# Nanobody mutants against the DRBM domain of Ribonuclease 3

The target is the DRBM domain of Ribonuclease 3 from Caenorhabditis elegans.

Target sequence: DAKSHLQQWCLAMRDPSSSEPDMPEYRVLGIEGPTNNRIFKIAVYYKGKRLASAAESNVHKAELRVAELALANLES

Starting nanobody, numbered sequentially along the chain: QLQLVESGGGLVQAGGSMRLSCAASRNIRKYIMGWHRQAPGKQRELVAKIRSPIETYADSVKGRFTISRDNTKNTVYLQMNSLKVEDTAVYYCAAHSYRTGVTYWGQGTQVTVSS

Here is the predicted structure of the unmutated complex.
């Protein structure tokens, strides 16, 4: 899935001699809408840089979508 | 198939600066570009990698070296400042395709830092 692929991409960018785990970090930027129709805006970061953001009906979908967008930008 | 040619190496005094260039024979947009170095009797080690906006540096060069790329010229650079004798090595340009797992290497350029 896209989250696993993004993690693998980040592993390709890390310093292999480093002991520090250098993983993508997902952050909730905001939550909007009524209780029964929430929209979650999520961004993913790596090494302090925002790679992408997306908004979806739940956190899981938003994380998958943002990972897909990040990979598309990094691989294009 | 992808060819990489390093240039810019030579002799420099400790504390000095030097800029290495790596010209690629094809578009480098999709590759993770990097510099590695190998000192006599040591294993080749990472110096820096770039896939914009992400840059990764070995701890030993952080704050002194900067990697950059110019996609319009298919060229990657390594700006080396505050050079130390321990930076003496053959520096290799590398292009890594995450999708295929293939890494292409240049032939290397010698950097010698004298005290």
């Amino acid at each position: 899935d896209a989250k696993s692929h993004l993690q693998q991409w980040c592993l390709a960018m890390r310093d292999p001699s480093s002991s520090e785990p250098d993983m993508p970090e997902y952050r909730v930027l905001g939550i909007e809408g009524p209780t029964n129709n929430r929209i979650f805006k999520i961004a993913v970061y790596y090494k302090g840089k925002r790679l992408a953001s997306a908004a979806e009906s739940n956190v899981h979908k938003a994380e998958l979508r943002v990972a897909e967008l990040a990979l598309a930008n990094l691989e294009s | 198939q992808l060819q990489l040619v390093e240039s810019g190496g030579g002799l420099v005094q400790a504390g000095g600066s030097m800029r290495l260039s790596c010209a690629a024979s094809r578009n480098i947009r999709k590759y993770i570009m990097g510099w590695h170095r190998q000192a006599p009797g040591k294993q080749r080690e990472l110096v820096a990698k770039i896939r914009s906006p992400i840059e990764t540096y070995a701890d030993s060069v952080k704050g002194r070296f900067t990697i950059s790329r110019d996609n319009t010229k298919n060229t990657v650079y390594l700006q080396m400042n505050s050079l130390k004798v321990e930076d003496t090595a053959v520096y290799y340009c590398a292009a890594h395709s995450y999708r295929t797992g293939v890494t292409y290497w240049g032939q290397g350029t010698q950097v010698t830092v004298s005290s």

Every structure and binding outcome described here is computed rather than measured.

1. What does I32V+R51F, in CDR1 and CDR2, do to the starting nanobody? Prediction: The pair is expected to help, and this mutant becomes the parent sequence. The smaller V32 stays against target M13 but lets go of A12. F51 lies against target W9, M13, L74 and E75 as the arginine did, without its hydrogen bond to the L74 backbone. Elsewhere, binder Y98 reaches target L71, and binder T56 and R99 gain hydrogen bonds to target K47 and H5, respectively. A neutral ring plausibly suits the largely nonpolar patch around position 51, though neither mutation can be credited alone.

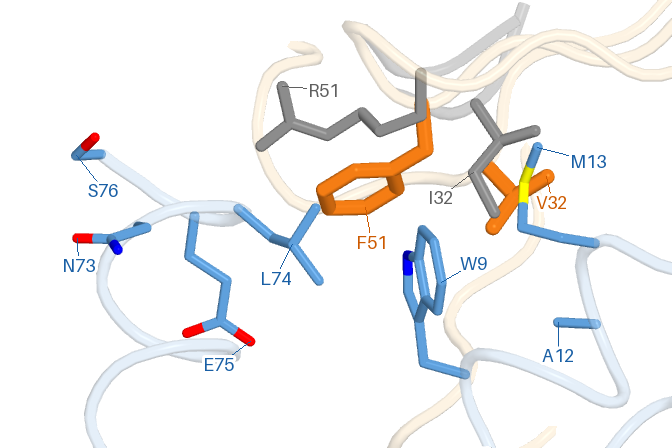
I32V+R51F near target W9, A12, M13, L74 and E75, with old side chains in gray, new ones in orange and target residues in blue. These views use one predicted model apiece and draw its polar contacts as dashes; the discussion ignores those that don't recur across predictions.

2. How does P53E in CDR2 compare with the parent sequence? Prediction: Predicted binding is improved, and the mutation is carried forward. Proline and glutamate both only graze target K49, and binder I54 loses its packing against that lysine. A negative charge near the lysine may be favorable, but the direct contacts do not explain the gain.

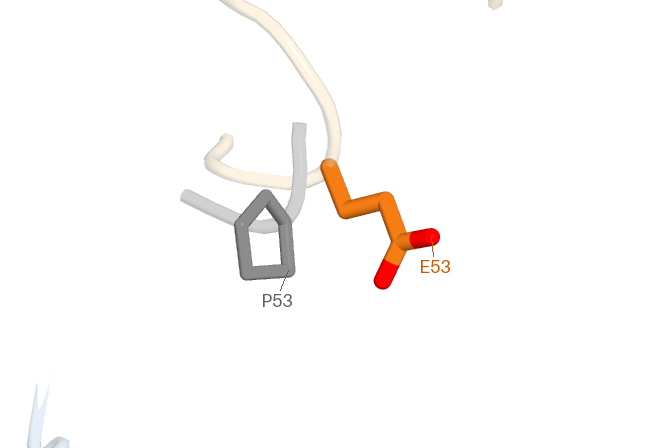
P53E, with no target residue near enough to be drawn.

3. What follows from reversing a CDR2 charge with E55R? Prediction: Predicted binding is unchanged, and the parent sequence keeps E55. The glutamate brushes target M13 and K47, the arginine only M13, while binder K30 picks up contact with target E75. Position 55 seems too peripheral for its charge to matter much.

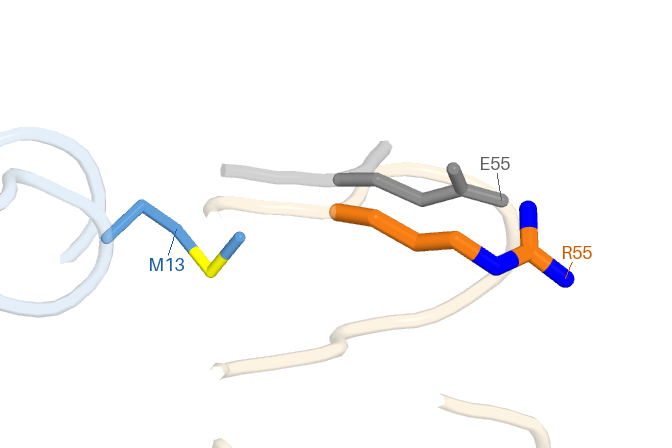
E55R beside target M13.

4. Does removing a CDR2 hydroxyl with S52A matter? Prediction: The mutation is predicted to be harmless, but brings no gain and is not kept. Serine and alanine both rest against target L74, which suggests that this contact has no need of the hydroxyl.

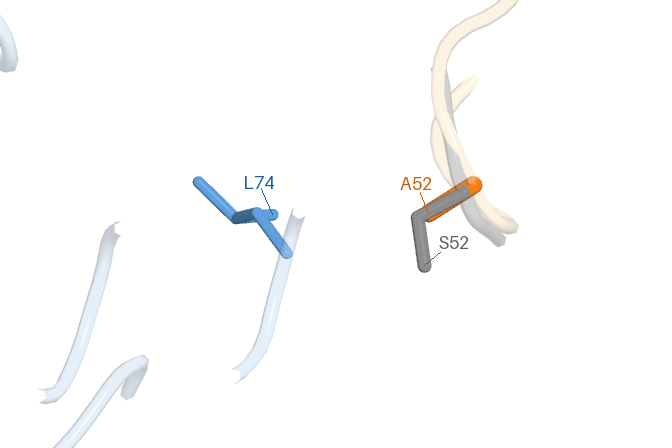
S52A beside target L74.

5. What is the effect of T56H in CDR2? Prediction: It is expected to hurt, so T56 stays. Histidine preserves the hydrogen bond to the backbone of target M13 and lies against M13, D15 and P16. However, the threonine's hydrogen bond to target K47 disappears, and binder L46 parts from target D15. The larger ring may fit less comfortably along this target loop.

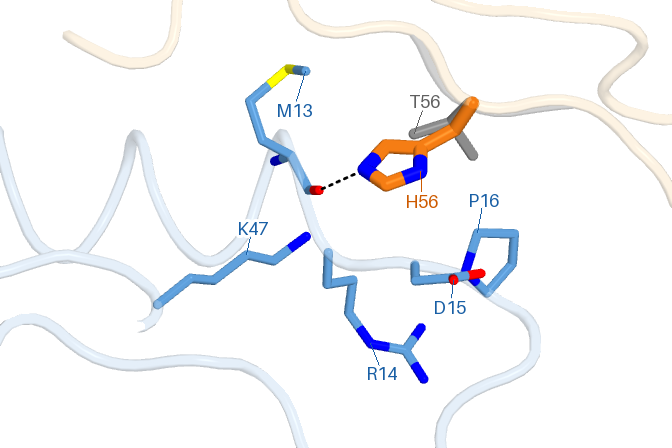
T56H near target M13, R14, D15, P16 and K47, with the old binder laid onto the new pose.

6. How does V32L+A58R, in CDR1 and CDR2, fare? Prediction: Predicted binding is reduced, and neither mutation is kept. L32 touches target A12 as well as M13, while R58 finds no lasting partner where alanine skimmed target D15. Binder T56 loses its hydrogen bond to the target M13 backbone, and binder L46 loses target D15. Added bulk may shift the binder against the target loop, but either mutation could be responsible.

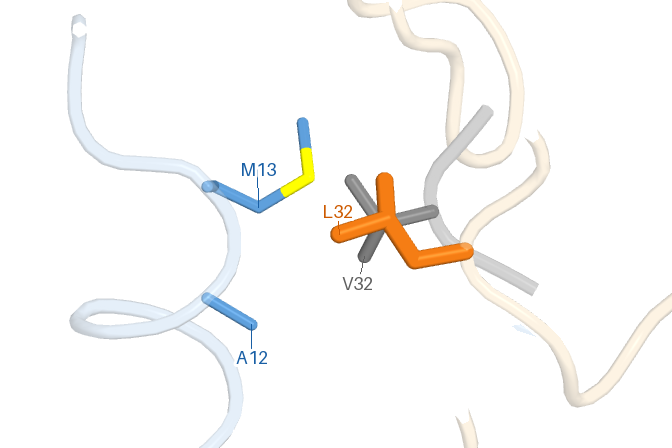
V32L beside target A12 and M13.

7. What happens with F51W+A58K, both in CDR2? Prediction: The pair is predicted to be very harmful and is set aside. In the parent sequence, F51 sits against target W9, M13, L74 and E75, and A58 hardly reaches target D15. The mutant cannot be placed reliably on the target, so its contacts are unknown. Tryptophan may be too large for the patch, although a long, positive residue at 58 is also common to this mutant and the previous one.

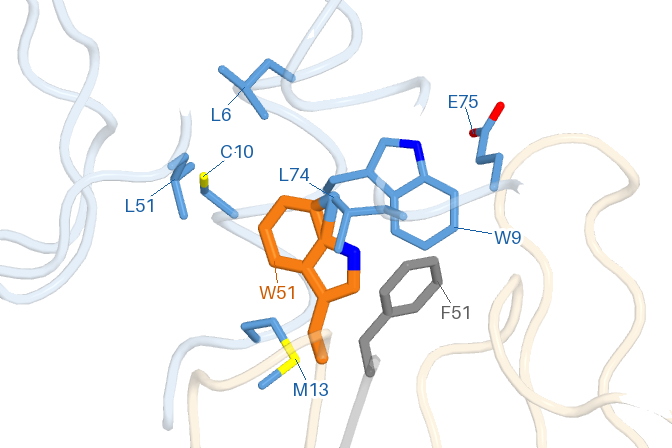
F51W among target L6, W9, C10, M13, L51, L74 and E75.

8. What does Y98V do in CDR3? Prediction: Predicted binding is sharply reduced, and Y98 is retained. The tyrosine spans target H5, Q8, W9 and L71 and hydrogen-bonds to E75, whereas valine reaches only Q8 and W9. Binder R29 and F51 also lose target E75, and binder R99 loses its hydrogen bond to target H5. The long aromatic side chain appears to bridge the target's helices in a way that a short, branched one cannot.

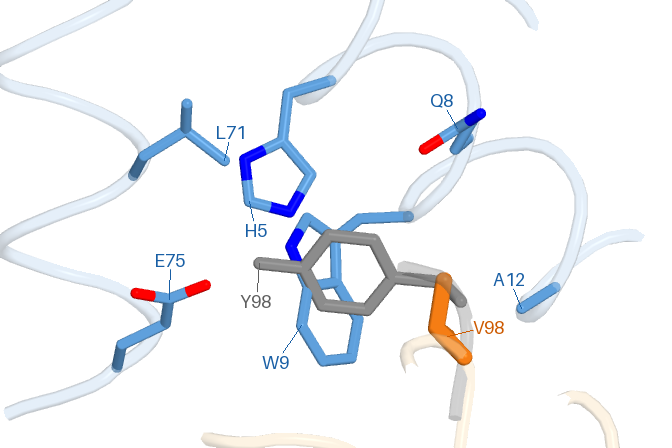
Y98V among target H5, Q8, W9, A12, L71 and E75.

9. How does the interface respond to I54W in CDR2? Prediction: The mutation is expected to help greatly, and it joins the parent sequence. Isoleucine touches target W9, M13 and Y46. Tryptophan gives up M13 but covers W9, Y46, K47 and K49, and its broad ring probably suits both the aromatic residues and the hydrocarbon stems of the lysines. Next door, binder E53 now forms a salt bridge with target K49, while binder K30 replaces R29 against target E75. The gain comes even though target D15 loses binder L46 and lies near the like-charged binder D59.

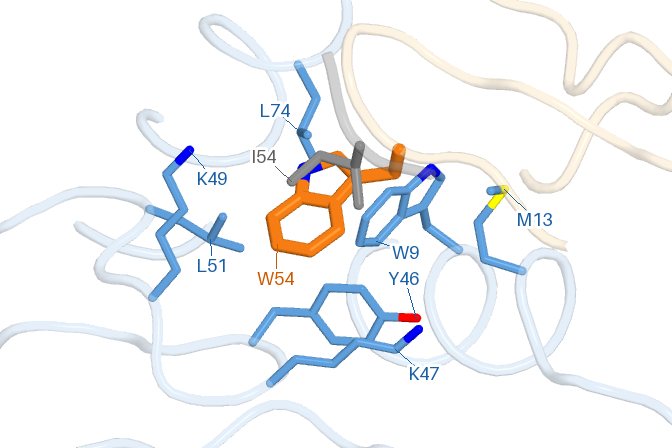
I54W among target W9, M13, Y46, K47 and K49.

10. What comes of K30N in CDR1? Prediction: This mutation is predicted to be harmful, so K30 remains. Both side chains touch target E75, but asparagine offers no positive charge to complement it, which may account for the decline. Binder S52 also loses target L74. A new hydrogen bond from binder R29 to the target S76 backbone, and the return of binder L46 to target D15, apparently do not compensate.

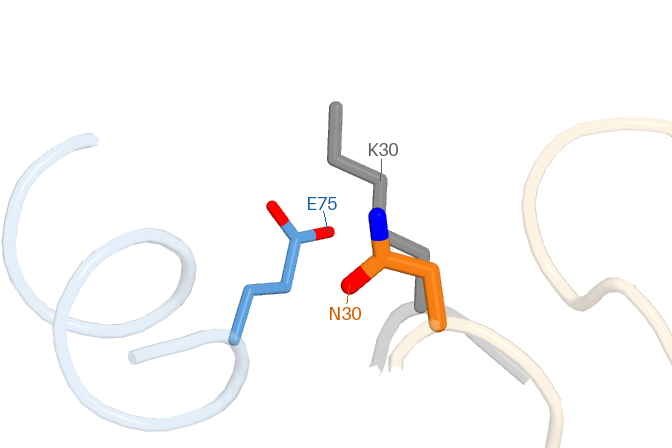
K30N beside target E75.

11. What if the binder's own K49, in CDR2, is changed by K49I? Prediction: The mutation is expected to hurt badly and is not kept. The lysine hydrogen-bonds to the backbone of target A12 and R14 and leans on M13. With isoleucine, no dependable arrangement of the complex emerges. The lysine's amino group likely anchors backbone carbonyls where the target helix ends, something a hydrocarbon side chain cannot do.

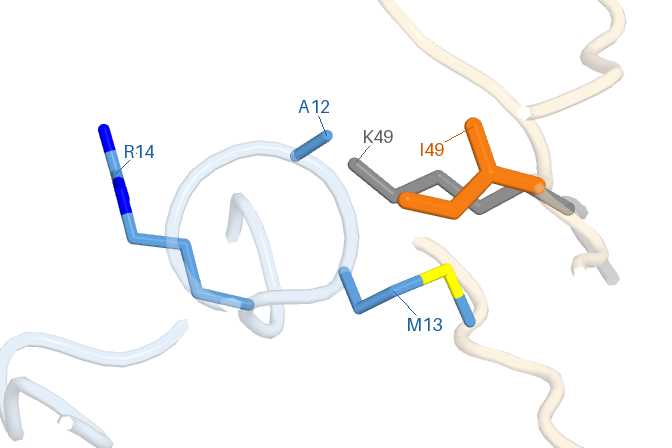
Binder K49I near target A12, M13 and R14.

12. How does exchanging one CDR2 ring for another with F51H turn out? Prediction: Predicted binding is unchanged, and the parent sequence keeps F51. Histidine stays against target W9 and L74 and adds a hydrogen bond to W9, but no longer covers M13 or E75. Binder R29 gains target S76, while binder Y98 slips off target H5. The new polar contact may offset the lost packing.

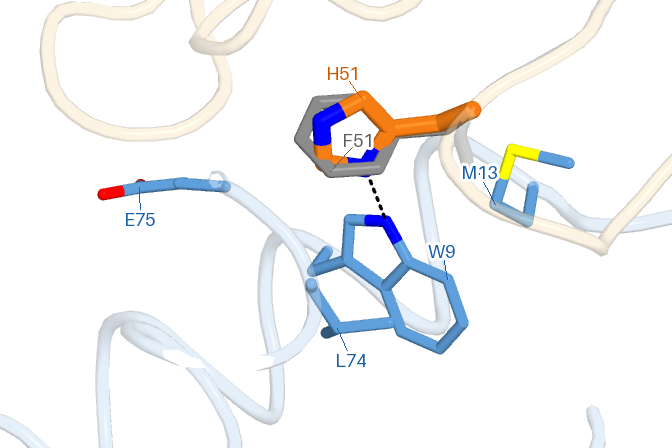
F51H among target W9, M13, L74 and E75.

13. Does R29N in CDR1 make a difference? Prediction: It is expected neither to help nor to hurt, and R29 stays. The arginine only skirts target E75 and S76, while asparagine hydrogen-bonds to the E75 backbone. At the rim of an interface, such a bond may be worth little more than the bonds to water that it replaces.

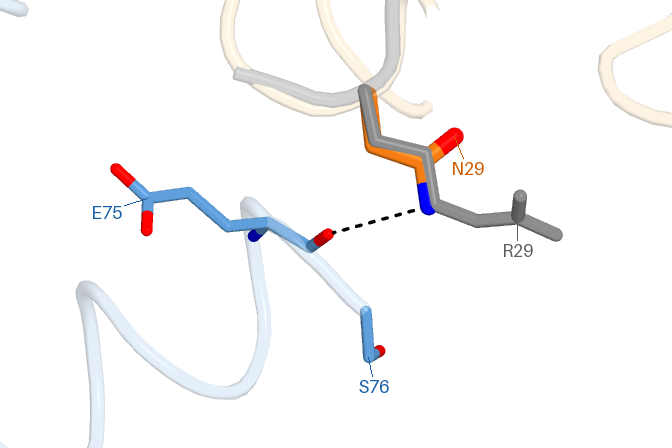
R29N near target E75 and S76.

14. What is the result of H96Y in CDR3? Prediction: Predicted binding is reduced, so H96 is retained. Histidine scarcely meets target A12, whereas tyrosine settles against it, and binder K49 gains contact with A12 too. These added contacts do not explain the decline.

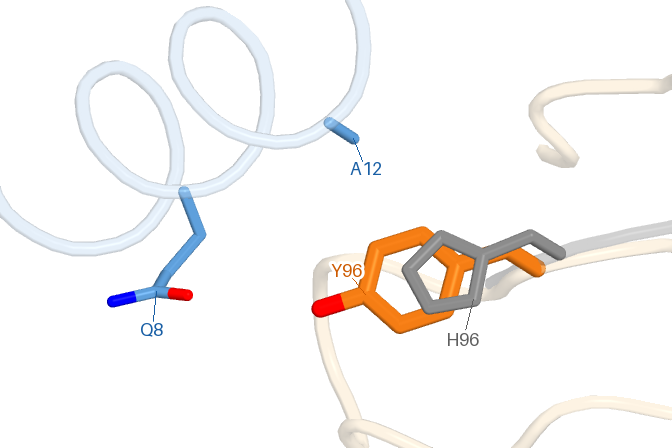
H96Y near target Q8 and A12.

15. How does E53Y in CDR2 compare with the parent sequence? Prediction: It is predicted to be harmful, and E53 stays. Tyrosine lies along target K49 and hydrogen-bonds to it, but the glutamate's salt bridge is gone, and binder S52 loses target L74. Since glutamate also outranks proline here, a negative charge seems the better partner for this lysine.

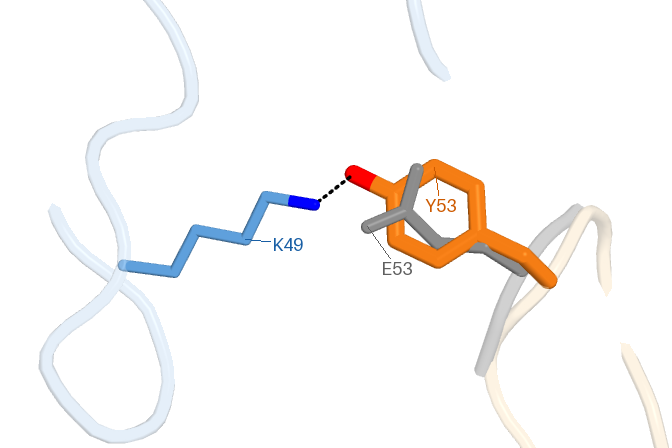
E53Y beside target K49.

16. What does S52I do in CDR2? Prediction: Predicted binding is greatly reduced, and the parent sequence keeps S52. Isoleucine still touches target L74, but binder F51 loses target L74 and E75, and binder Y98 loses target H5, despite new contacts for binder R29, K49 and E53. Given that alanine is tolerated, the likely problem is bulk that pries the aromatic residues away from the target.

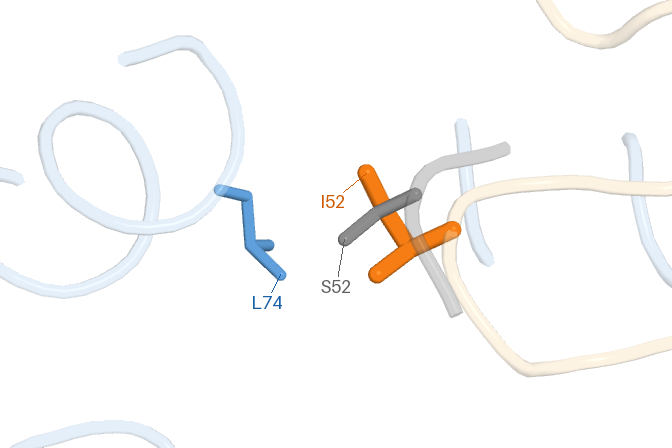
S52I beside target L74.

17. What follows from R99I in CDR3? Prediction: The mutation is expected to hurt and is not adopted. Arginine rests on target H5, hydrogen-bonds to it and forms a salt bridge with target E75. Isoleucine keeps only the packing against H5, suggesting that the charged tip contributes something that nonpolar contact does not replace.

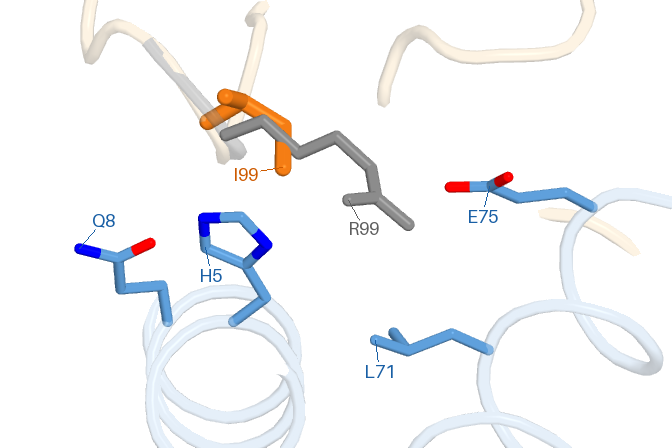
R99I among target H5, Q8, L71 and E75.

18. Does shortening a CDR2 side chain with I50V matter? Prediction: The change is predicted to be harmless, and with no advantage to it, I50 remains. Both residues make only glancing contact with target M13, so the missing methyl group probably does little at the interface.

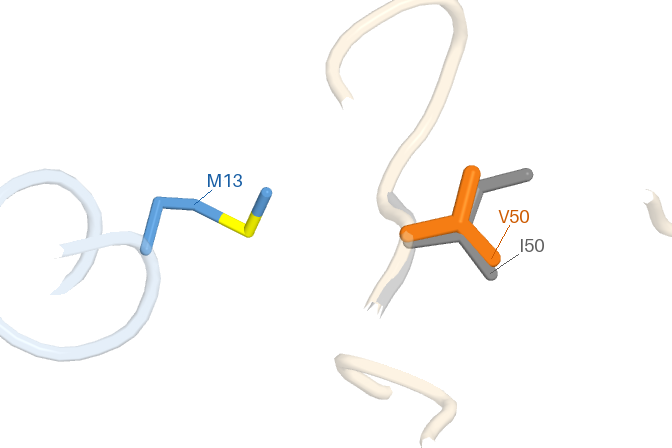
I50V near target M13.

19. How does F51H+S97D, in CDR2 and CDR3, fare? Prediction: Predicted binding is about the same, and the parent sequence stands. H51 again trades packing against target M13 and E75 for a hydrogen bond to W9, while still touching W9 and L74. Neither serine nor aspartate at 97 has a persistent target contact. As F51H alone is also neutral, S97D appears to have little effect.

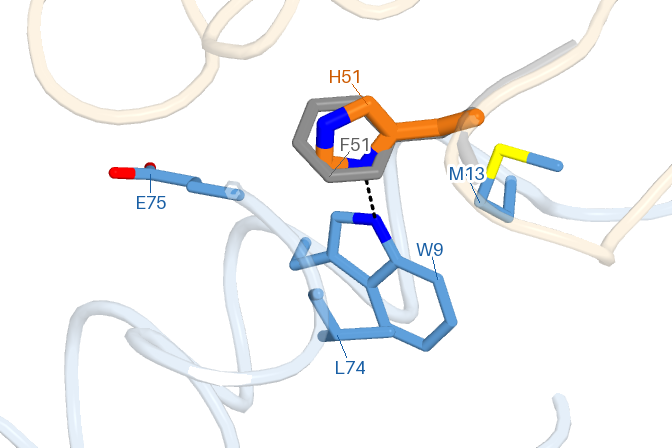
F51H near target W9, M13, L74 and E75.

The best design overall is mutant 9, which carries I32V+R51F+P53E+I54W. Its predicted binding is greatly improved over the starting nanobody, and its interface is modelled with confidence.

Final sequence: QLQLVESGGGLVQAGGSMRLSCAASRNIRKYVMGWHRQAPGKQRELVAKIFSEWETYADSVKGRFTISRDNTKNTVYLQMNSLKVEDTAVYYCAAHSYRTGVTYWGQGTQVTVSS

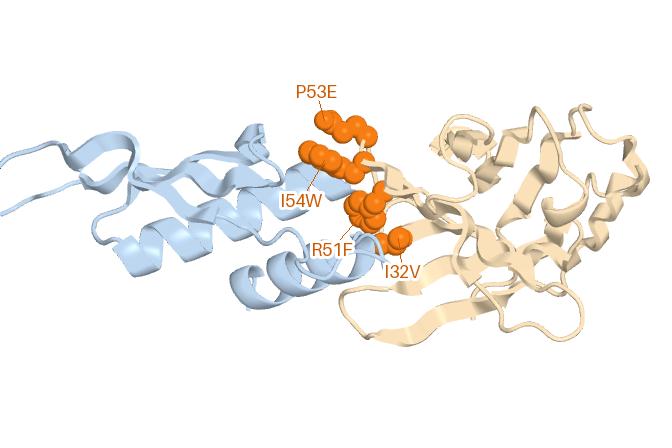
The whole final complex, with the target in pale blue, the binder in pale orange and the side chains that differ from the start as orange spheres.

Against this target, the predictions favor aromatic binder residues gathered around target W9. Tryptophan at 54 extends to target Y46, K47 and K49, tyrosine at 98 links the helices bearing target H5 and L71, and a modest ring at 51, either phenylalanine or histidine, meets target L74. Valine at 32 rests on target M13, although its own contribution is not isolated.

Around this core, the predictions favor matched polar partners. Binder K49 and T56 hydrogen-bond to the target backbone from A12 to R14, binder E53 pairs with target K49, and the positive binder residues K30 and R99 face target E75. Position 52 is best kept small, as serine or alanine, while positions 29, 50, 55 and 97 tolerate the substitutions tried.

The changes to avoid most, by these predictions, are replacing binder K49 or Y98 with a branched hydrocarbon and adding bulk at 52. Removing the charge at 30, 53 or 99 is also disfavored, as are T56H and H96Y. So are V32L+A58R and especially F51W+A58K, though the cost cannot be assigned to one member of either pair.